Side-chain swaps in a nanobody designed against an archaeal MoaD/ThiS family protein

The target was a MoaD/ThiS family protein from a Thermoproteota archaeon, with the sequence: MKVRFKLFSIFREEAGASEVVVQIPEGSTILDAVKELARVKPRLKKRLLNGDGTLKRGFHLMRDQRWPKPDEKVRDGDLIVIFPPVGGG

The site lay across several β-strands and the neighbouring loops and helix, and extended to the glycine-rich C-terminal tail. The binder was a nanobody (VHH), with the starting sequence: QVQLQESGGGLVQPGGSLRLSCAASGSVSSIELEGWYRQVPGKERELVATITRSGLTFFADSARGRFTISRGNAKNTVYLQMNNLKPEDTAVYYCWSLQEGYGSSDTWGQGTQVTVSS

Predicted structure:
Amino acid sequence: MKVRFKLFSIFREEAGASEVVVQIPEGSTILDAVKELARVKPRLKKRLLNGDGTLKRGFHLMRDQRWPKPDEKVRDGDLIVIFPPVGGG
Amino acid sequence: QVQLQESGGGLVQPGGSLRLSCAASGSVSSIELEGWYRQVPGKERELVATITRSGLTFFADSARGRFTISRGNAKNTVYLQMNNLKPEDTAVYYCWSLQEGYGSSDTWGQGTQVTVSS
Repeated sequence: MKVRFKLFSIFREEAGASEVVVQIPEGSTILDAVKELARVKPRLKKRLLNGDGTLKRGFHLMRDQRWPKPDEKVRDGDLIVIFPPVGGG
Repeated sequence: QVQLQESGGGLVQPGGSLRLSCAASGSVSSIELEGWYRQVPGKERELVATITRSGLTFFADSARGRFTISRGNAKNTVYLQMNNLKPEDTAVYYCWSLQEGYGSSDTWGQGTQVTVSS
């Protein structure tokens, strides 16, 4: 199934694209989708994932107009939006 | 450079409504994402709602179903319509924008107080 990521700011710049589509198995979670994004766009790995494979804090990740839990299932054609946190300058 | 000016805050009773406005000026064509954060004293700012340049919207769980976010016709003003307000919505509300460019660039408004109290 396909999942679409819309990336802003530093995430877009390091991915080299404003949108990235990944292919993941049926039954995959939000975290699985992020792991696949990090695999196809390696510069994003350290921004998105801790060394133990969990999601880093310090960015916003949204699906269905809200923050999903990492263990929620994704659906074919889902749009996941990623942008940086407050602060910085 | 972008400047943001909030308006529309005030005192309302529980169940009431307010409409916050955020007027942007300066390099407004550089804005990729805009939104509203709020801060209760002693707590970190939390995201309430965002809107992309293309009009996609996102809401915190606490706001979903009660708040809407939109742009004015000139697209330099963003509105947060807040309905069915609760005492828990009491906070300073900040307009926020994220400008395009490498190295992340954001701008905050000065904040507008919303107080929900009988």

Residues are numbered sequentially along each chain, without an antibody scheme. All structures and binding outcomes were predictions, with no experimental measurements behind them. At each step, a script made one or two swaps in the best binder so far, called the baseline. The starting design could not be placed on the target with confidence.

Step 1 combined Glu32→Gly in CDR1 with Leu56→Arg in CDR2, at positions whose contacts were undefined. The effect of the pair was to reduce predicted binding, and it was discarded. The variant had no reliable placement either, so contacts could not explain the loss. Glycine may have loosened CDR1, or arginine may have put a charge where a nonpolar group fitted better.

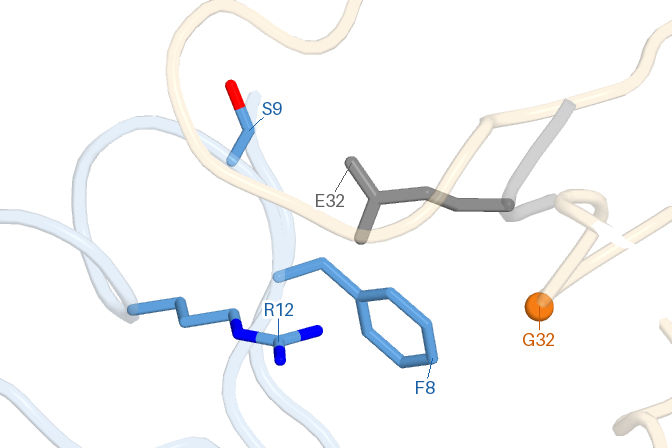
Glu32→Gly, with the old side chain in gray, the new residue in orange and target Phe8, Ser9 and Arg12 in blue. Throughout, dashed lines are the polar contacts of just the one model drawn; the text follows the consensus of the predictions, so the two can differ.

Step 2 made the single swap Leu98→Gly in CDR3, where the leucine had no assignable partner. The variant was predicted to bind the target worse and was dropped. Its position on the target remained uncertain, but the result suggested that the leucine supplied useful nonpolar bulk or restrained the loop.

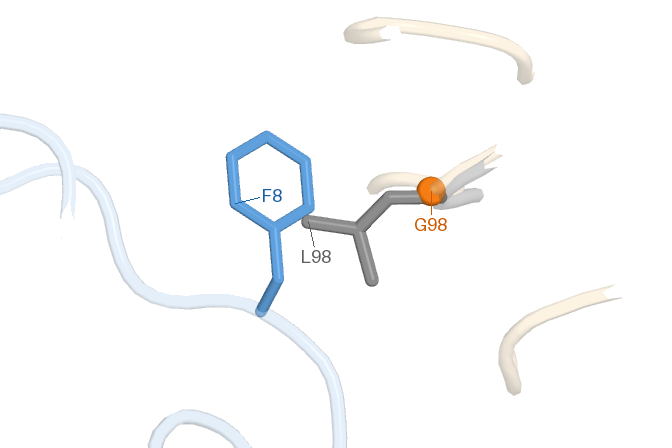
Leu98→Gly near target Phe8, with the old binder superimposed on the new pose.

Step 3 replaced the same leucine, still without defined contacts, through Leu98→Gln. Swapping in glutamine left a weaker predicted binder, again without a dependable pose, and the leucine stayed. Glutamine is close to leucine in size but polar, so the two swaps together suggested that hydrophobic character mattered here beyond bulk alone.

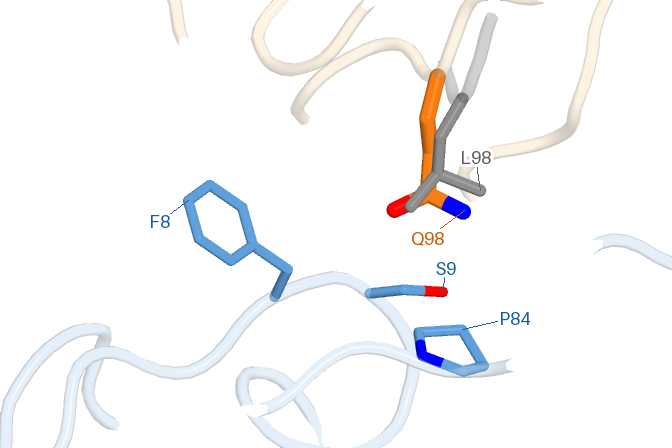
Leu98→Gln with target Phe8, Ser9 and Pro84.

Step 4 paired Phe59→Leu in CDR2 with Tyr102→His in CDR3. Neither aromatic residue had a known partner. The computed strength of binding persisted, and the baseline was unchanged. No contacts could be read from the variant, although neither original ring appeared essential at this stage.

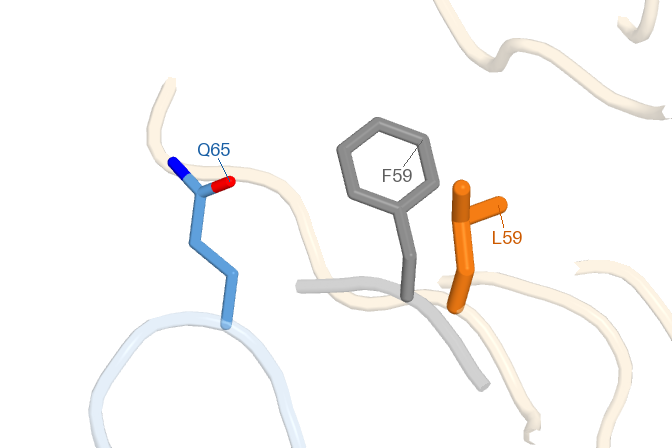
Phe59→Leu with target Gln65.

Step 5 introduced Gly101→Tyr and Ser104→Ala at CDR3 positions with unresolved contacts. Their net effect was to leave predicted binding as it was, and neither was kept. Adding an aromatic ring and removing the serine hydroxyl did not settle the binder into a clear orientation.

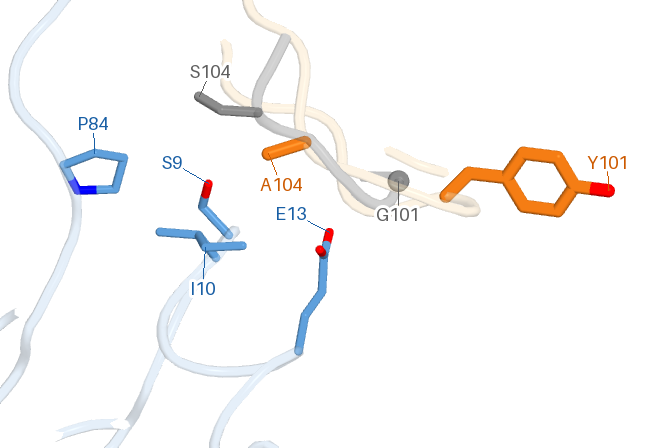
Ser104→Ala and Gly101→Tyr with target Ser9, Ile10, Glu13 and Pro84.

Step 6 combined Thr57→Gln in CDR2 with Glu100→Gln in CDR3, again with no established contacts for the old residues. The variant was predicted to bind about equally well and was set aside. Its Gln57 grazed target Gln65, and its Gln100 grazed target Arg12. Such marginal contacts probably offered little anchorage.

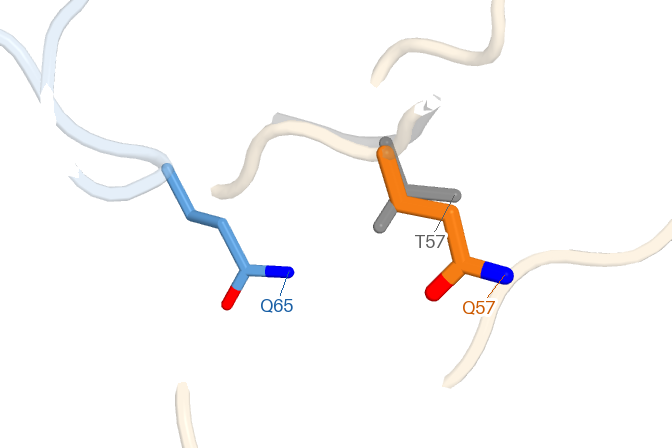
Thr57→Gln with target Gln65.

Step 7 made Thr50→Asn in CDR2 and Asp106→Tyr in CDR3, where the original partners were likewise unknown. These swaps left an about equally good binder in the prediction, so the baseline stood. The variant could not be reliably positioned, and the roles of the new amide and ring remained unclear.

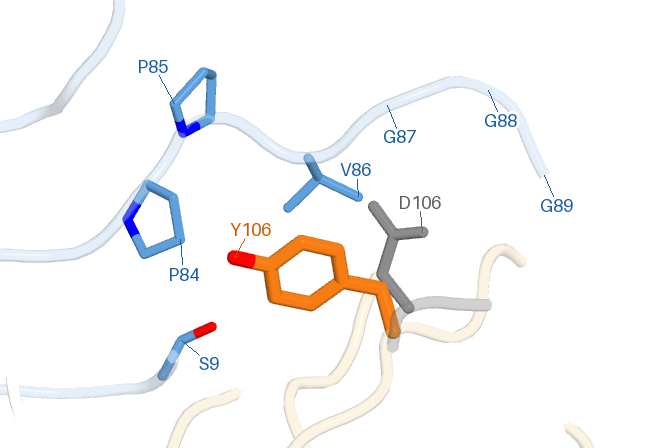
Asp106→Tyr with target Ser9 and the tail from Pro84 to Gly89.

Step 8 tested Ser54→Asn in CDR2, at a serine with no defined contact. Predicted binding strength held steady, and the serine was retained. The pose was still uncertain, and exchanging one small, neutral, polar side chain for another apparently changed little.

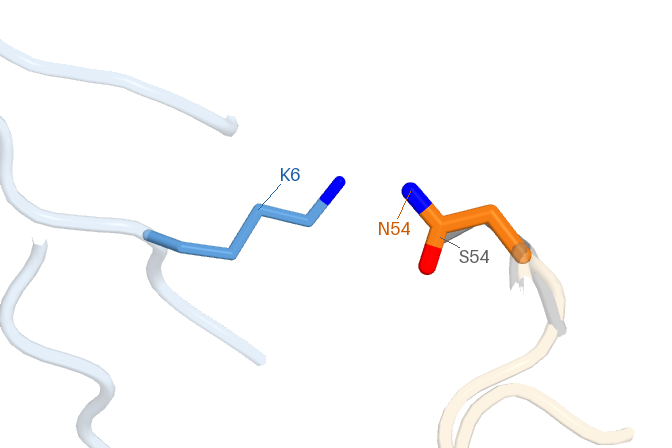
Ser54→Asn with target Lys6.

Step 9 combined Leu33→Ile in CDR1 with Ser54→Asp in CDR2, neither old residue having an assignable contact. The effect was to boost predicted binding, and the variant became the baseline. The binder now had a defined pose, in which Ile33 lay against target Phe8 and Phe83, and Asp54 formed a salt bridge with target Lys6. The branched hydrocarbon plausibly suited the aromatic patch, while aspartate offered a complementary charge that asparagine had lacked in step 8. Because the swaps came together, neither could be credited alone.

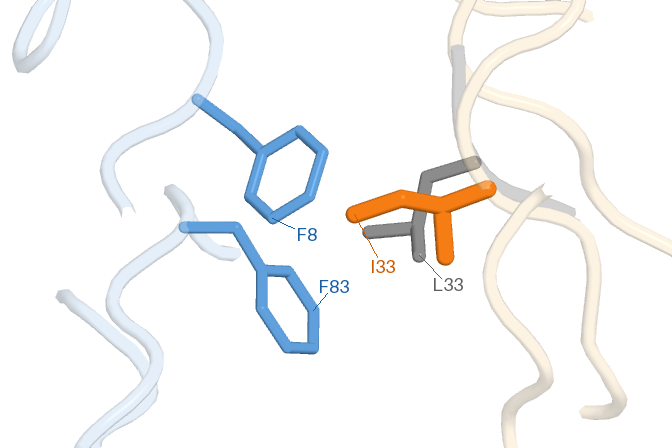
Leu33→Ile with target Phe8 and Phe83.

Step 10 made Gly103→Arg in CDR3, where the glycine had no consistent contact with the target. The variant was expected to bind about equally well and was not adopted. The arginine found no lasting partner either, which suggested that its charge remained mostly in solvent.

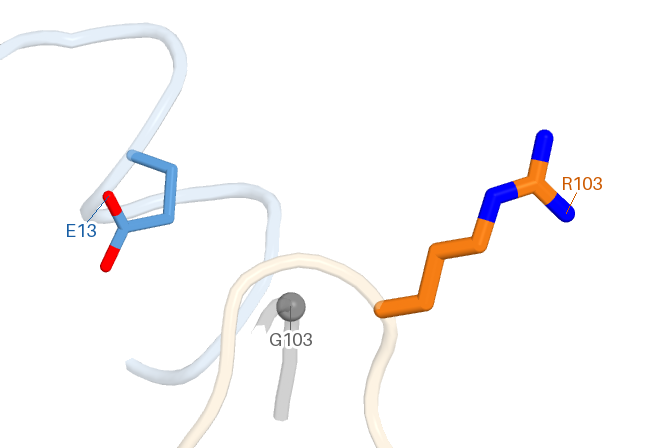
Gly103→Arg with target Glu13.

Step 11 paired Tyr102→Arg with Asp106→His in CDR3. The tyrosine had no stable contact, whereas the aspartate rested against target Val86. Swapping in both left the predicted affinity about the same, and the baseline was kept. Arg102 only brushed target Glu13, and His106 preserved the packing with target Val86. The opposite charges formed no salt bridge, so the interface probably gained little.

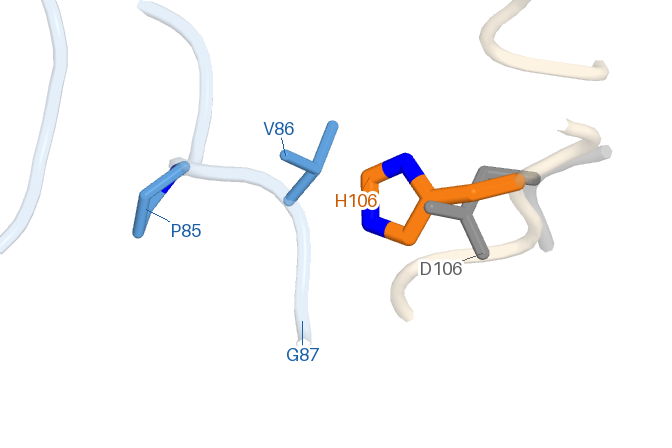
Asp106→His with target Pro85, Val86 and Gly87.

Step 12 reversed a CDR3 charge through Glu100→Arg, at a glutamate that lightly touched target Arg12. The modelled strength of binding persisted, and the swap was not carried forward. Arg100 made a similarly faint contact with that target arginine. The residues were presumably too loosely associated in this baseline for the sign of the charge to matter much.

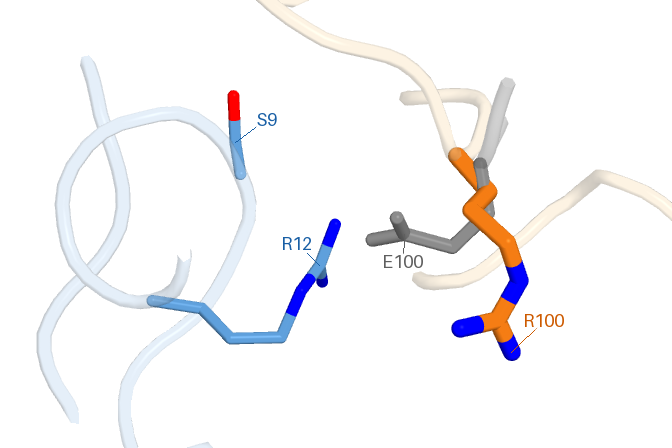
Glu100→Arg with target Ser9 and Arg12.

Step 13 combined Phe58→Gly in CDR2 with Asp106→His. The phenylalanine lay against target Met62, Gln65 and Val81, and the aspartate against target Val86. The effect of the pair was a large boost in predicted binding, and both swaps entered the baseline. Gly58 made only glancing contacts with target Met62, Gln65, Arg66 and Trp67, as did His106 with target Val86 and Gly87.

Firmer contacts appeared elsewhere on the binder. Framework Leu47 gained a hydrogen bond from its backbone to target Trp67 and packed against target Phe83, while binder Thr50 came to rest on target Trp67. One plausible reading was that the phenyl ring had propped the surfaces apart, and that its removal let them close. The neutral result with His106 in step 11 fitted this reading, but Gly58 was never tested alone, so the gain belonged to the pair.

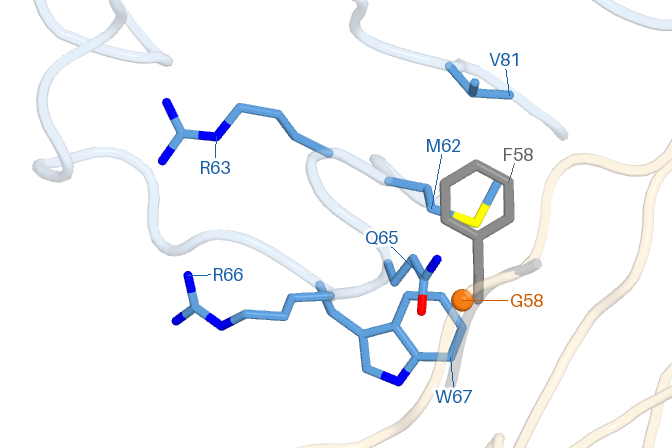
Phe58→Gly with target Met62, Arg63, Gln65, Arg66, Trp67 and Val81.

Step 14 made Leu98→Ile, at a leucine that now sat against target Ser9 and Pro84. The variant was predicted to bind the target better and became the baseline. Ile98 packed against target Pro84 and Val86, although binder Thr50 lost its contact with target Trp67. Moving the side-chain branch closer to the backbone seemed to direct the hydrocarbon toward the nonpolar start of the target's tail. This agreed with the earlier losses for glycine and glutamine, neither of which offers a comparable hydrophobic surface.

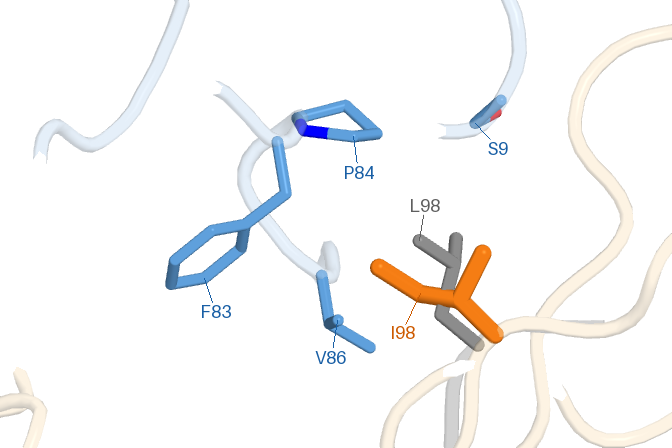
Leu98→Ile with target Ser9, Phe83, Pro84 and Val86.

Step 15 paired Gly103→Ile with Ser104→Lys. The glycine skimmed target Glu13, and the serine hydrogen-bonded to target Ser9 and to the backbone of target Ile10. The swaps left a binder of about equal computed strength and were not retained. Ile103 just reached target Ile10, and Lys104 had no persistent partner, while binder Thr50 gained packing against target Met62 and Trp67. Either the serine's hydrogen bonds were worth little, as is common near solvent, or the new packing offset their loss.

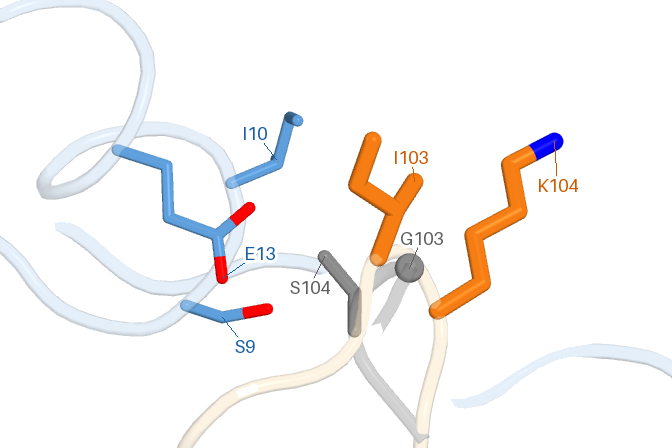
Ser104→Lys and Gly103→Ile with target Ser9, Ile10 and Glu13.

Step 16 tested Thr57→Phe, at a threonine in slight contact with target Met62 and Gln65. Predicted binding strength stayed level, and the threonine remained. Phe57 lay against target Gln65, and packing also appeared between binder Thr50 and target Trp67 and between binder Ile98 and target Phe83. These added contacts did not explain the unchanged outcome, although a ring set against a polar glutamine may gain little from burial.

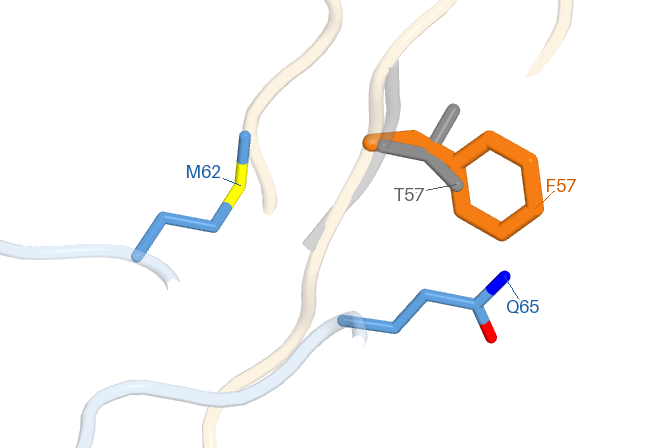
Thr57→Phe with target Met62 and Gln65.

Step 17 combined Thr50→Met in CDR2 with Trp96→Val in CDR3. Both old residues packed against target Phe83, and the tryptophan also met target Val86. The net effect was to leave modelled binding as it was, so the baseline stood. Met50 spanned target Met62, Trp67 and Phe83, whereas Val96 kept only target Val86. Binder Ala60 gained packing with target Trp67, and binder Leu56 lost its packing with target Leu79. The longer methionine may have compensated for the missing indole, but the swaps were not tested separately.

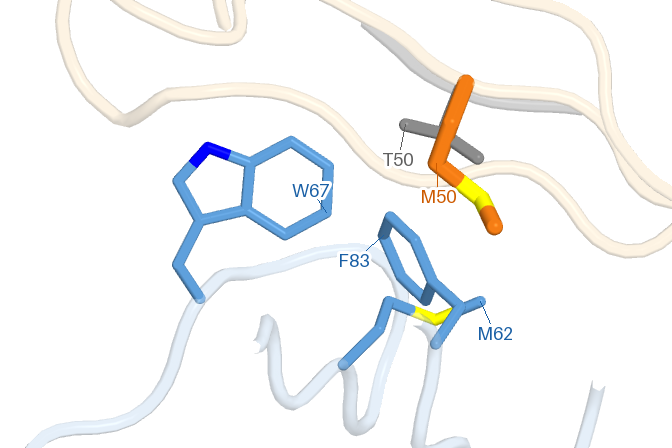
Thr50→Met with target Met62, Trp67 and Phe83.

Step 18 made Glu32→Arg in CDR1. The glutamate lay against target Phe8, hydrogen-bonded to the backbone of target Ser9 and formed a salt bridge with target Arg12. The variant was predicted to bind better and became the baseline. Arg32 kept the packing with target Phe8 but neither polar interaction. Instead, binder Glu100 took up a hydrogen bond to the target Ser9 backbone, and binder Thr50 and Ile98 gained packing with target Trp67 and Phe83, respectively.

The benefit therefore seemed indirect. The binder's Glu32 and Glu100 may have competed for the same part of the target, and arginine could have relieved that competition while its long aliphatic stem still covered the aromatic ring. Glycine, tried with another swap in step 1, could not have supplied such cover.

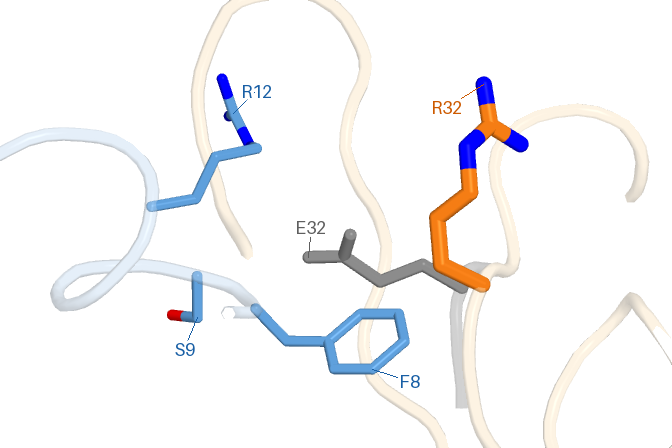
Glu32→Arg with target Phe8, Ser9 and Arg12.

Step 19 paired Leu56→Ile with Phe59→Trp in CDR2. The leucine rested on target Leu79, and the phenylalanine shared a main-chain hydrogen bond with target Gln65. Swapping in the pair left a weaker predicted binder, which was discarded. Trp59 preserved the hydrogen bond and added packing against target Gln65, but Ile56 only grazed target Lys6, Met62, Leu79 and Val81. Loss of the leucine's close fit was a plausible cause, consistent with step 1, although a penalty from the larger tryptophan could not be excluded.

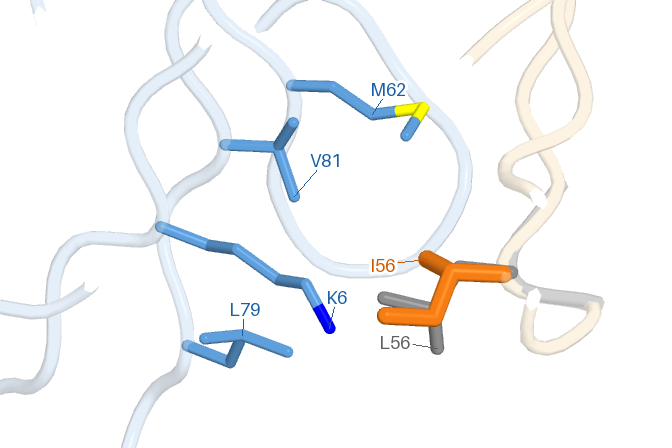
Leu56→Ile with target Lys6, Met62, Leu79 and Val81.

The best design overall was the baseline from step 18, which carried Glu32→Arg, Leu33→Ile, Ser54→Asp, Phe58→Gly, Leu98→Ile and Asp106→His. It was predicted to bind far better than the starting design, with a confidently modelled interface. Its sequence was: QVQLQESGGGLVQPGGSLRLSCAASGSVSSIRIEGWYRQVPGKERELVATITRDGLTGFADSARGRFTISRGNAKNTVYLQMNNLKPEDTAVYYCWSIQEGYGSSHTWGQGTQVTVSS

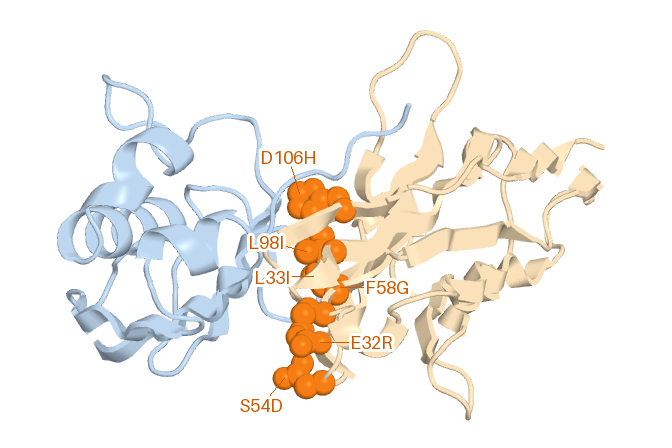
The whole final complex, with the target in pale blue, the binder in pale orange and side chains that differ from the start as orange spheres.

Taken together, the predictions favored a binder that covered target Phe8, Trp67, Phe83, Pro84 and Val86 with closely fitted nonpolar surface. Binder Arg32, Ile33 and Thr52 met target Phe8, and binder Leu47 and Thr50 met target Trp67 and Phe83. Binder Trp96 and Ile98 bridged target Phe83 and Val86, while binder Tyr37, His106 and Trp108 lined the tail. Around this core, binder Glu44, Asp54, Asp61 and Glu100 formed salt bridges with target Arg57, Lys6, Arg66 and Arg12, respectively, although the framework contacts were never tested by swaps.

The clearest predicted preferences, each isolated by a single swap, were for isoleucine at binder position 98 and for arginine over glutamate at 32. Paired swaps also supported isoleucine at 33 with an acid at 54, glycine at 58 with histidine at 106, and retention of leucine at 56. The predictions argued against glycine or glutamine at 98 and, less directly, against a bulky ring at 58. They showed no benefit from the extra bulk or positive charge tried at binder positions 57 and 100 to 104.